# Fitting a nanobody to a bacterial nuclease

A protein surface that mixes oily side chains with charged ones poses a chemical problem: a binder must displace water from the former without burying the latter unpartnered. Here that surface belonged to a putative bacterial pre-16S rRNA nuclease, and the binder was a nanobody. All structures and binding effects below came from computation, not measurement.

Target sequence: MSILSIDFGERRIGLAVSDPFETMALPLPPLERTNRVEDARRIAQTARDRGIRELVMGLPLTLQGERGPAAQKTEAFAELLRAALPEGEIHFVDERMTTAQASKVLIAADLSRKRRKQVIDGMAAALILDTYLARRKRP

Starting nanobody: EVQLVESGGGQVETGGSLRLSCQASGSNFSDYSMAWFRQRPGKEREFVATISSIIGITTYGSSVKGRFTISRDNAKSTVYLQMNSLKPEDTAVYYCYAATPYEPSWGQGTQVTVSS

Predicted structure:
């Protein structure tokens, strides 16, 4: 069964799904934001269409590990998702780890101009899911 | 739709090395997350290694971690599996796997045989 990851952003919501073996993250087209209730409904419909019941969101904590305004907005949106998809389980991943990993790999990679743009546009949700999948595989 | 052709399989002694290649044909290779799976005699197909499409994050099955390395070359539309310190238990048909959120593809497989 696949897992859906969500990166709740200011202009767009990043999405990615796992393969059926839950081994890798596969980016989806981002969702342009309209309003929070409709955005949650559209994500819930994506999950239902794919038979997904396990969701992962990035939690943008401060460097000190505190729930600042961004984390509070993310948690508020998670409540809208729970209402729209009551059968789903929502898990959180600390984005401090994913951001550091992405920065190191992106700097080391010699990507084409087009590929760099694609990475930026779809990167966060796939990294969140990759981080979540990696933690699940370690005993 | 992508088509995958594996190569580099063969017979090798215990402790030896092999490098598998998977050549992809079709468009948008860099959009695919790539993986290797294997099927040992009498067993179900099992996960070996993945490399993500976005930033090249890799993961490995516990039985191969530290011995196998997955890599990709997007310019050549190719994914590789470097297999070191091979054991008889690594004898299997190795399959290349490519996935997007919409349609996965499998290669036909390449045989690896590790002799005692």
């Amino acid at each position: 069964m696949s897992i859906l990851s969500i990166d709740f952003g200011e202009r767009r919501i990043g999405l990615a799904v796992s393969d059926p073996f839950e081994t890798m993250a596969l980016p989806l087209p981002p969702l342009e934001r309209t309003n929070r209730v409709e955005d949650a409904r559209r994500i819930a419909q994506t999950a239902r269409d794919r038979g997904i019941r396990e969701l992962v969101m990035g939690l943008p904590l401060t460097l000190q590990g505190e729930r600042g305004p961004a984390a509070q907005k993310t948690e508020a949106f998670a409540e809208l998702l729970r209402a729209a998809l009551p059968e789903g389980e929502i898990h959180f991943v600390d984005e401090r780890m994913t951001t550091a990993q992405a920065s190191k790999v992106l700097i080391a990679a010699d990507l084409s101009r087009k590929r760099r743009k694609q990475v930026i546009d779809g990167m966060a949700a796939a990294l969140i899911l990759d981080t979540y999948l990696a933690r699940r595989k370690r005993p | 739709e992508v088509q995958l052709v594996e190569s580099g399989g063969g017979q090798v002694e215990t402790g030896g090395s092999l490098r598998l290649s998977c050549q992809a044909s079709g468009s948008n290779f860099s959009d695919y997350s790539m993986a290797w799976f294997r099927q040992r005699p009498g067993k179900e197909r099992e996960f070996v290694a993945t490399i993500s499409s976005i930033i090249g994050i890799t993961t490995y099955g516990s039985s191969v971690k530290g011995r196998f390395t997955i890599s990709r070359d997007n310019a050549k539309s190719t994914v590789y599996l470097q297999m070191n310190s091979l054991k008889p238990e690594d004898t299997a048909v190795y399959y290349c796997y490519a996935a997007t959120p919409y349609e996965p593809s499998w290669g036909q497989g390449t045989q690896v045989t590790v002799s005692s």

Residues are numbered sequentially along each chain, not by an antibody scheme, and CDR1, CDR2 and CDR3 are the nanobody's binding loops. A script chose the mutations and applied them to the best design so far, called the parent sequence.

## CDR2 and the target helices

The first variant changed binder Ile55 to Met in CDR2. The starting nanobody could not be placed reliably on the target, so the isoleucine had no assignable partners. The predicted grip stayed about as it was. Met55 lay against target Ala102, Val105, Met123 and Leu127, but these nonpolar contacts brought no clear advantage, and the mutation was not kept.

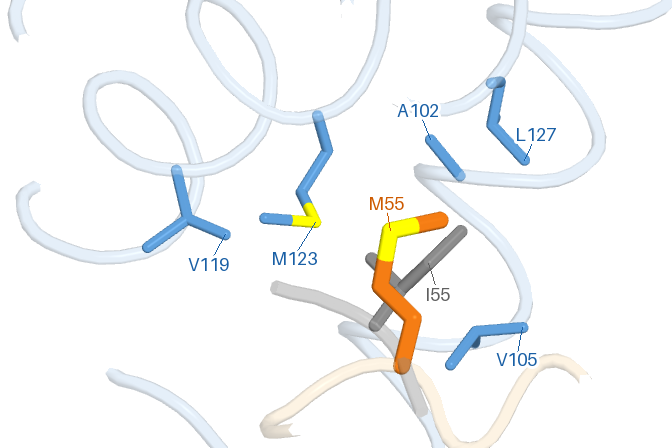
Binder Ile55 to Met near target Ala102, Val105, Met123 and Leu127, with the old side chain gray, the new one orange and target residues blue. These views use one predicted model apiece and draw its polar contacts as dashes; the description keeps to bonds found in a majority of the models.

Next door, binder Ile54, likewise without defined contacts, was changed to Tyr. This shifted predicted binding very favorably. Tyr54 rested on target Met123, and its broad ring may have offered a foothold, since aromatic faces pair well with methionine. This variant became the parent sequence.

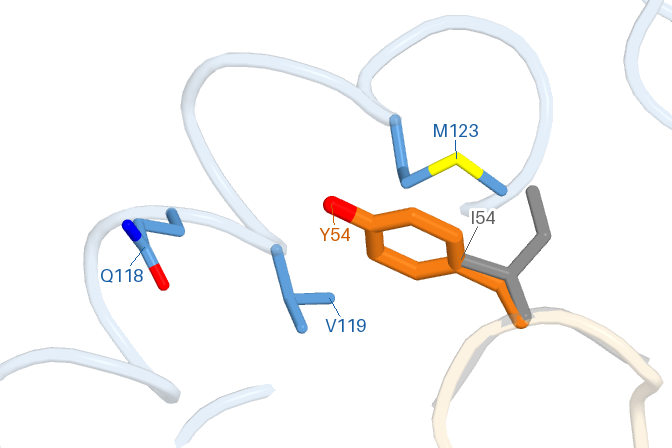
Binder Ile54 to Tyr near target Gln118, Val119 and Met123, with the old binder laid onto the new pose.

## CDR2 and CDR3 together

One variant combined binder Ile55 to Asp, Thr58 to Leu, Thr100 to Tyr and Tyr102 to Trp. Ile55 had contacted target Leu106, and Thr58 had no steady partner. Thr100 had grazed target Leu26, while Tyr102 had brushed target Leu28, Pro29 and Arg50. Modelled engagement waned sharply, and no dependable pose remained. Placing a charge beside a leucine may have been costly, but no single mutation could be blamed.

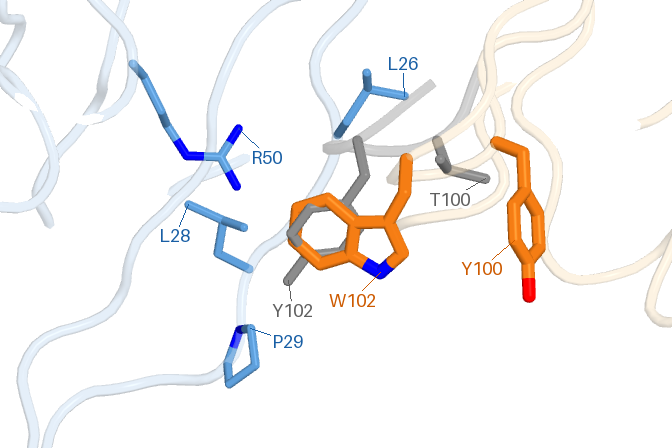
Binder Tyr102 to Trp and Thr100 to Tyr, overlaid on the earlier pose near target Leu26, Leu28, Pro29 and Arg50.

The next set was binder Tyr54 to Ile, Ile57 to Leu, Thr100 to Ile and Pro104 to His. Tyr54 had rested on target Met123, Ile57 had skimmed target Val105 and Leu127, Thr100 had grazed target Leu26, and Pro104 had no lasting contact. Together the mutations appeared to improve predicted binding, and all were carried forward.

Ile54 now met target Pro27, Leu57 settled on target Val105, and Ile100 still only grazed target Leu26. His104 reached target Pro20 and Phe21, while binder Pro101 and Tyr102 gained target Val17. Binder Phe47 left target Lys137, and the Pro101 backbone lost its hydrogen bond to target Arg50. Broader nonpolar coverage by CDR3 plausibly outweighed these losses.

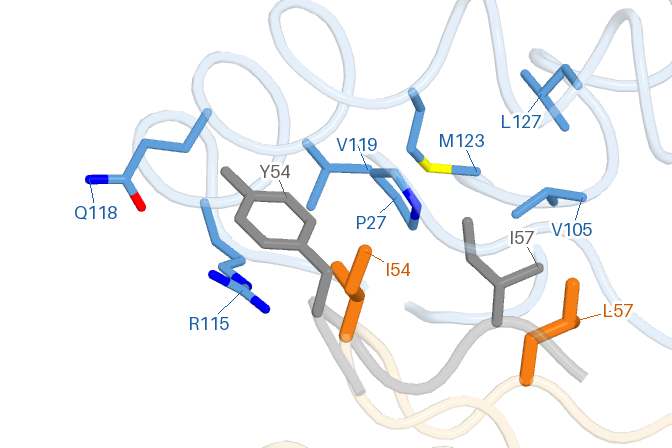
Binder Tyr54 to Ile and Ile57 to Leu near target Pro27, Val105, Met123 and Leu127.

Binder Ile54 to Phe, Ile55 to Met and Tyr102 to Trp were checked together. Ile54 had touched target Pro27; Ile55, target Val105 and Val119; and Tyr102, target Val17, Leu28 and Arg50. In silico this looked like an upgrade, and it became the parent sequence.

Phe54 spanned target Pro27, Met123 and Ala126, linking a strand to a helix. Trp102 kept the tyrosine's partners and added target Ile52, whereas Met55 only brushed target Val105. The larger aromatic side chains probably buried more nonpolar surface, though their contributions were not separated.

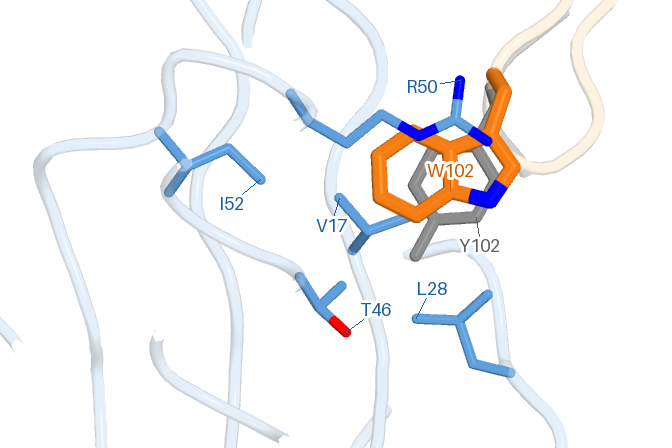
Binder Tyr102 to Trp near target Val17, Leu28, Arg50 and Ile52.

## CDR3 and the target strands

Binder Thr50 to Leu, Tyr97 to Phe, Pro101 to Leu and Trp102 to Phe were examined next. Thr50 had touched target Met24. Tyr97 had hydrogen-bonded to target Asp19 and lain against it, Phe21 and Met24. Pro101 had covered target Val17, Leu26 and Leu28, and Trp102 target Val17, Leu28, Arg50 and Ile52. Predicted binding was greatly diminished, with no reliable placement. Losing the hydroxyl that partnered the aspartate, the proline's rigidity or the tryptophan's breadth could each have contributed.

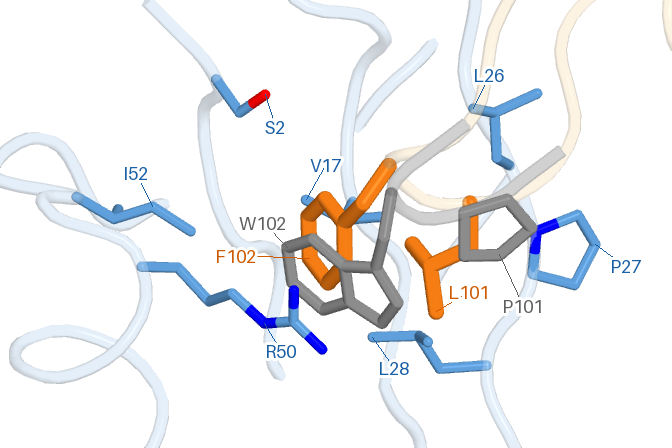
Binder Trp102 to Phe and Pro101 to Leu, overlaid on the earlier pose near target Val17, Leu26, Leu28, Arg50 and Ile52.

The binder was then altered by Ala99 to Phe, Trp102 to Ser and His104 to Met. Ala99 had sat on target Leu26, Trp102 on the patch around target Val17 and Ile52, and His104 on target Pro20 and Phe21. The computed grip loosened greatly.

Phe99 spread across target Ser18, Asp19, Pro20, Met24 and Leu26. Binder Phe37 gained target Phe21, and binder Phe54 gained target Val119. However, Ser102 held nothing steadily, and Met104 kept only target Pro20. New contacts apparently could not replace those surrendered.

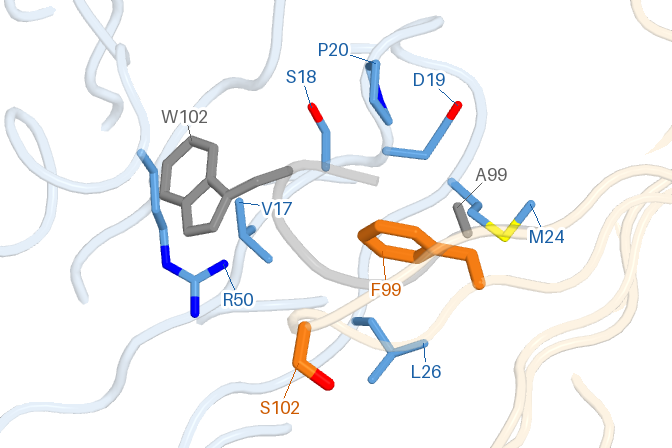
Binder Ala99 to Phe and Trp102 to Ser near target Val17, Asp19, Met24, Leu26 and Arg50.

## Around target Met24 and Pro27

In CDR1, binder Ser33, which lay against target Met24, was changed to Phe. Placed in the parent sequence, this shifted predicted binding unfavorably. Phe33 touched target Met24, Leu26 and Pro27, while binder Phe54 traded target Pro27 for Val119 and binder Met55 gained target Ala109. The new ring seemed to compete with Phe54 for a surface already covered.

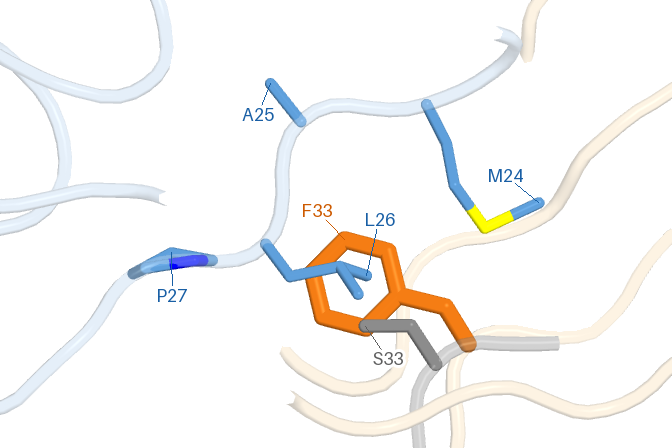
Binder Ser33 to Phe near target Met24, Leu26 and Pro27.

Another variant carried binder Ser33 to Asn, Thr50 to Val and Phe54 to Met. Ser33 and Thr50 had shared target Met24, and Phe54 had bridged target Pro27, Met123 and Ala126. Predicted engagement waned steeply, leaving no trustworthy pose. Disturbing the small hydroxyl-bearing residues or removing the ring might have been responsible.

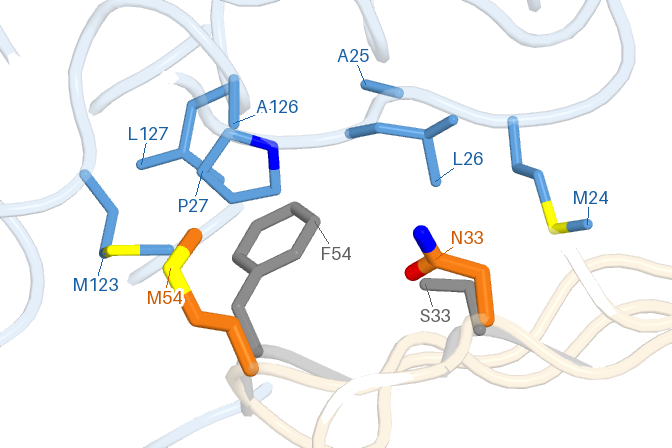
Binder Phe54 to Met and Ser33 to Asn, overlaid on the earlier pose near target Met24, Pro27, Met123 and Ala126.

## Where strand meets helix

Binder Phe54 to Leu, Leu57 to Thr, Ala99 to Leu and Pro101 to Val came together. Phe54 had formed its bridge, Leu57 had skimmed target Val105 and Leu127, and Ala99 and Pro101 had shared target Leu26, the proline also reaching target Val17 and Leu28. The set appeared to impair modelled binding severely, and no clear pose emerged. Most replacements were still nonpolar, suggesting that shape mattered as well as oiliness.

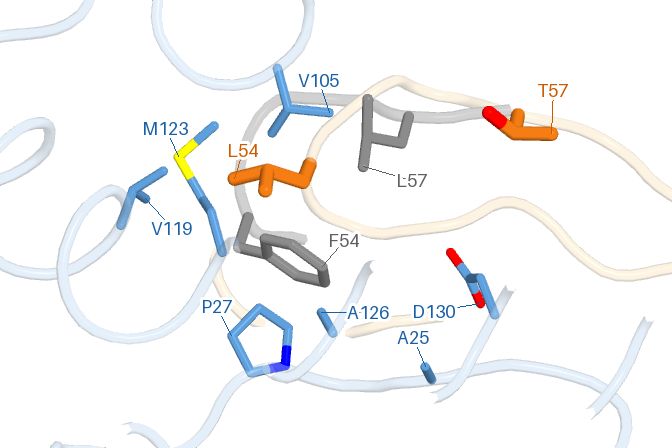
Binder Phe54 to Leu and Leu57 to Thr near target Pro27, Val105, Met123 and Ala126.

The next check covered binder Phe54 to Asn, Pro101 to Val and His104 to Arg. The old residues had covered the target patches around Pro27, Leu26 and Phe21, respectively. In silico it looked like a major downgrade, and the nanobody's position became uncertain. Each mutation removed a ring, and two put strongly polar groups where nonpolar surfaces had met, which probably hurt.

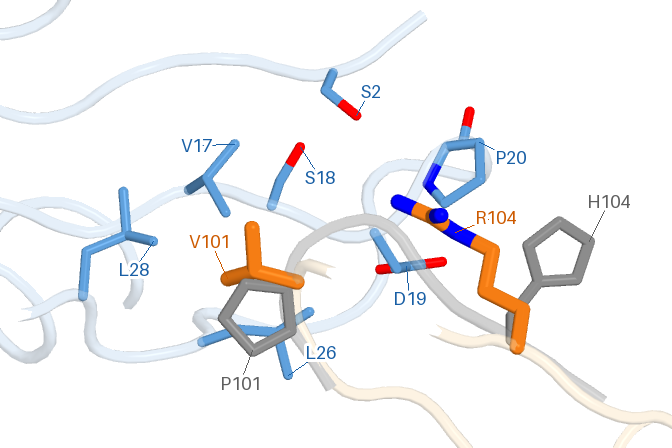
Binder His104 to Arg and Pro101 to Val, overlaid on the earlier pose near target Val17, Pro20, Leu26 and Leu28.

Binder Met55 to Ile, Ala99 to Asn and Trp102 to Val were then examined. Met55 had brushed target Val105, Ala99 had touched target Leu26, and Trp102 had covered target Val17, Leu28, Arg50 and Ile52. Expected binding was much diminished, and the nanobody sat in a different pose.

Asn99 contacted target Val17 and Leu26, hydrogen-bonded to the backbone of target Leu26 and Pro27, and bonded through its own backbone to target Arg50. Ile55 met target Val119, but Val102 found no steady partner. Hydrogen bonds largely replace bonds to water, so these may have been poor compensation for the tryptophan.

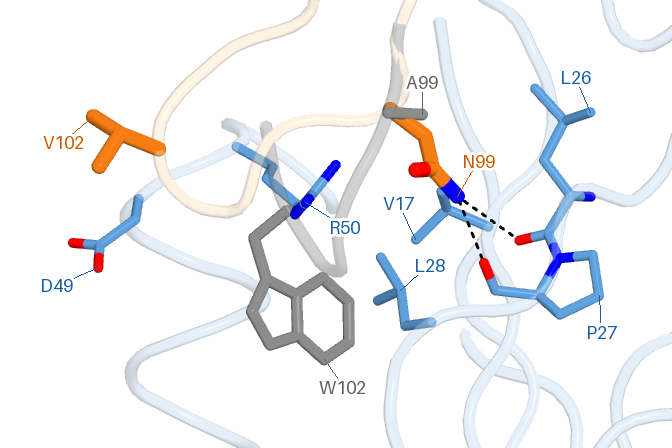
Binder Ala99 to Asn and Trp102 to Val near target Val17, Leu26, Pro27 and Arg50, with the old binder laid onto the new pose.

The binder was next altered by Phe54 to Asp alone, replacing the ring against target Pro27, Met123 and Ala126. Its predicted grip loosened drastically. The pose shifted, and Asp54 made only glancing contact with target Arg115. This isolated position 54 as important, probably because a short, charged side chain could neither cover the nonpolar patch nor shed its water cheaply.

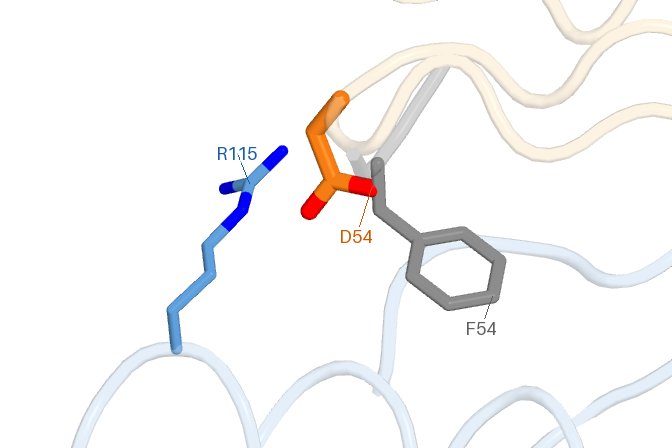
Binder Phe54 to Asp near target Arg115, with the old binder laid onto the new pose.

Binder Thr50 to Tyr, Phe54 to Lys and Tyr97 to Gly followed. Thr50 had touched target Met24, Phe54 the patch around target Met123, and Tyr97 target Asp19, Phe21 and Met24. In the parent sequence they shifted computed binding very unfavorably, with no credible pose. Crowding at 50, charge at 54 and a cavity at 97 were all plausible causes.

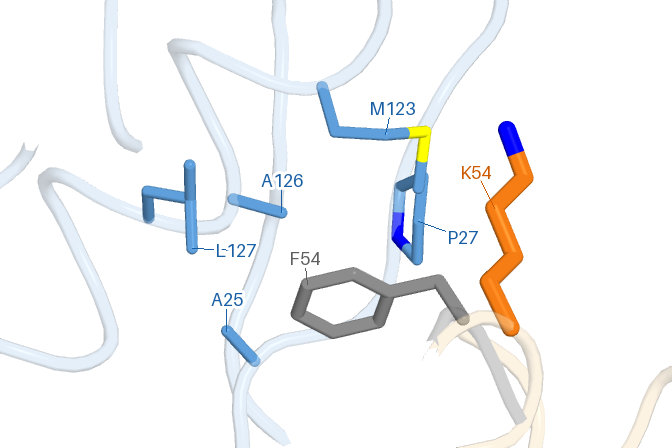
Binder Phe54 to Lys, overlaid on the earlier pose near target Pro27, Met123 and Ala126.

## The CDR2 rim and CDR1

One variant changed only binder Met55 to Ile, where the methionine had lightly touched target Val105. Predicted engagement persisted essentially unchanged, and the parent sequence kept Met. Ile55 nestled against target Val105 and Val119, but the closer contact earned nothing evident. As in the first variant, these side chains seemed interchangeable here.

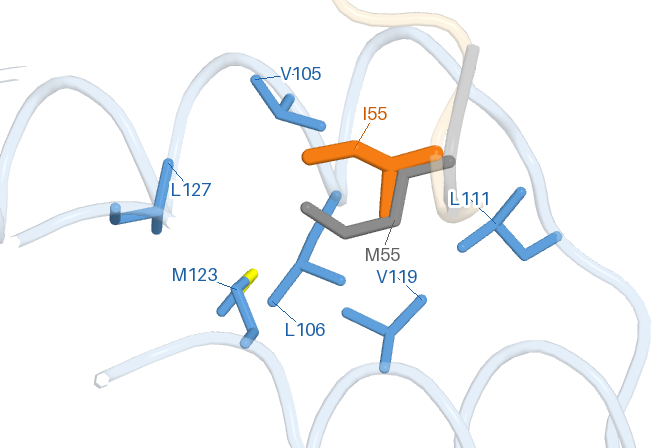
Binder Met55 to Ile near target Val105, Leu106, Val119 and Met123.

Another joined binder Ser33 to Gly, Phe54 to Leu, Met55 to Ile and Trp102 to Tyr. The old residues had touched, respectively, target Met24, the Pro27 patch, Val105 (lightly) and the Val17 patch. The combination appeared to impair predicted binding heavily.

In a shifted pose, Gly33 had no stable partner, Leu54 met target Val119, and Ile55 met target Leu106 and Met123. Tyr102 retained only target Arg50, and binder His104 lost target Phe21. Shrinking several contact residues at once probably unseated the loops.

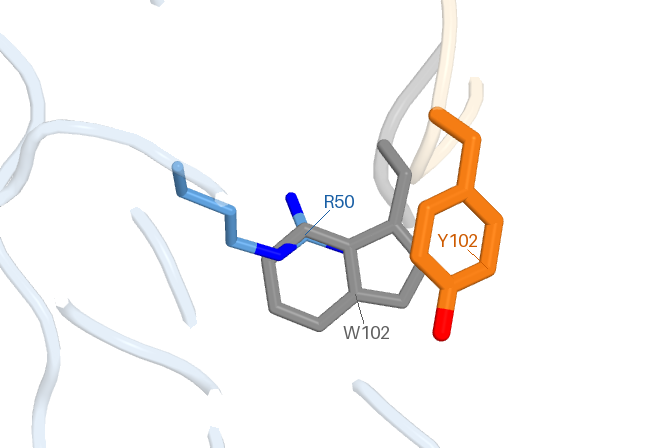
Binder Trp102 to Tyr near target Arg50, with the old binder laid onto the new pose.

Binder Ser33 to Asp was checked alone, at the serine's contact with target Met24. In silico it looked like a large downgrade. Asp33 touched target Met24 and Leu26, but the nanobody moved, and binder Thr50, Phe54 and Ala99 lost target Met24, Pro27 and Leu26, respectively. A larger, charged group apparently fitted this nonpolar spot poorly.

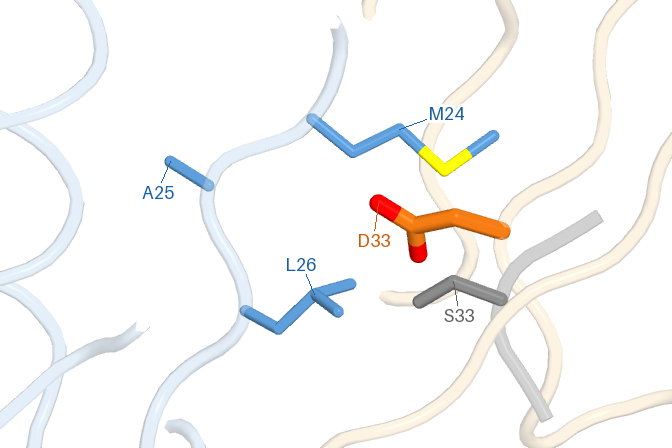
Binder Ser33 to Asp near target Met24, Ala25 and Leu26.

Binder Ser33 to Leu was examined at the same contact with target Met24. Modelled binding was strongly diminished. Leu33 also reached target Met24 and Leu26, but the pose slid and binder His104 lost target Phe21. Since aromatic, acidic and aliphatic replacements all fared worse, limited room was the simplest explanation.

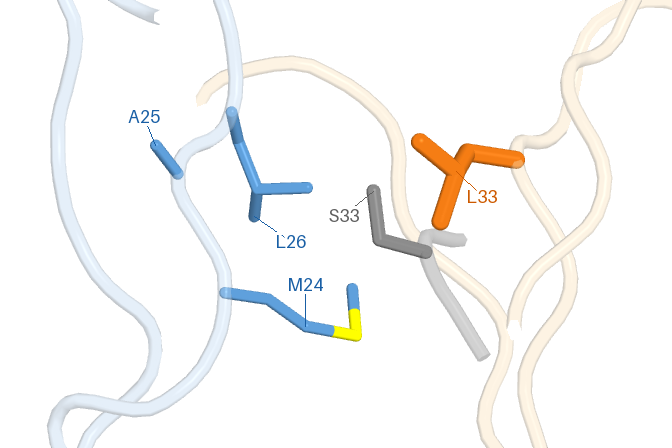
Binder Ser33 to Leu near target Met24, Ala25 and Leu26.

## The whole interface

The best design was the variant that introduced Phe54, Met55 and Trp102 while inheriting Leu57, Ile100 and His104. Its predicted binding was far better than that of the start, and its interface was modelled with confidence.

Final sequence: EVQLVESGGGQVETGGSLRLSCQASGSNFSDYSMAWFRQRPGKEREFVATISSFMGLTTYGSSVKGRFTISRDNAKSTVYLQMNSLKPEDTAVYYCYAAIPWEHSWGQGTQVTVSS

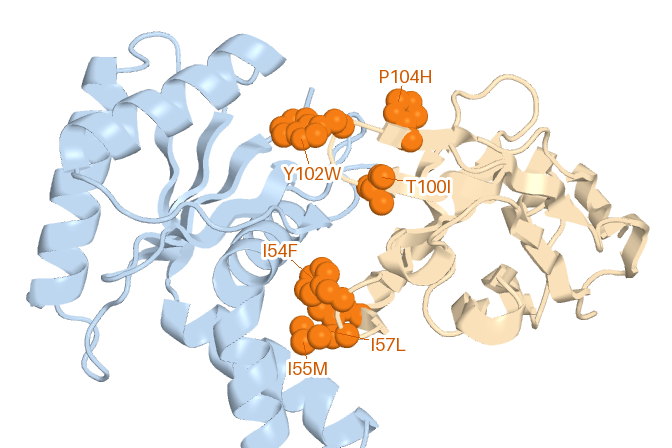
The final complex, with the target pale blue, the binder pale orange and side chains that differ from the start as orange spheres.

The predictions favored large aromatic side chains on separate, mostly nonpolar patches: binder Phe54 across target Pro27, Met123 and Ala126, and binder Trp102 against target Val17, Leu28, Arg50 and Ile52. Between them they favored compact residues, with binder Ser33 and Thr50 at target Met24, and binder Ala99 and Pro101 at target Leu26. Binder position 55 accepted either Met or Ile.

The favored design also enclosed target Phe21 with the rings of binder Tyr97, His104 and Trp106, while Tyr97 hydrogen-bonded to target Asp19. In the binder's framework, Phe37 and Phe47 lay against target Thr23, and Phe47 formed a backbone-to-backbone hydrogen bond with target Pro139.

Single mutations argued most directly against enlarging binder Ser33 or putting Asp at 54. Combined mutations suggested, less firmly, keeping Tyr97, Pro101 and His104 and not shrinking Trp102. Throughout, the predictions favored covering the target's nonpolar patches together, without added bulk that pulled an established contact away.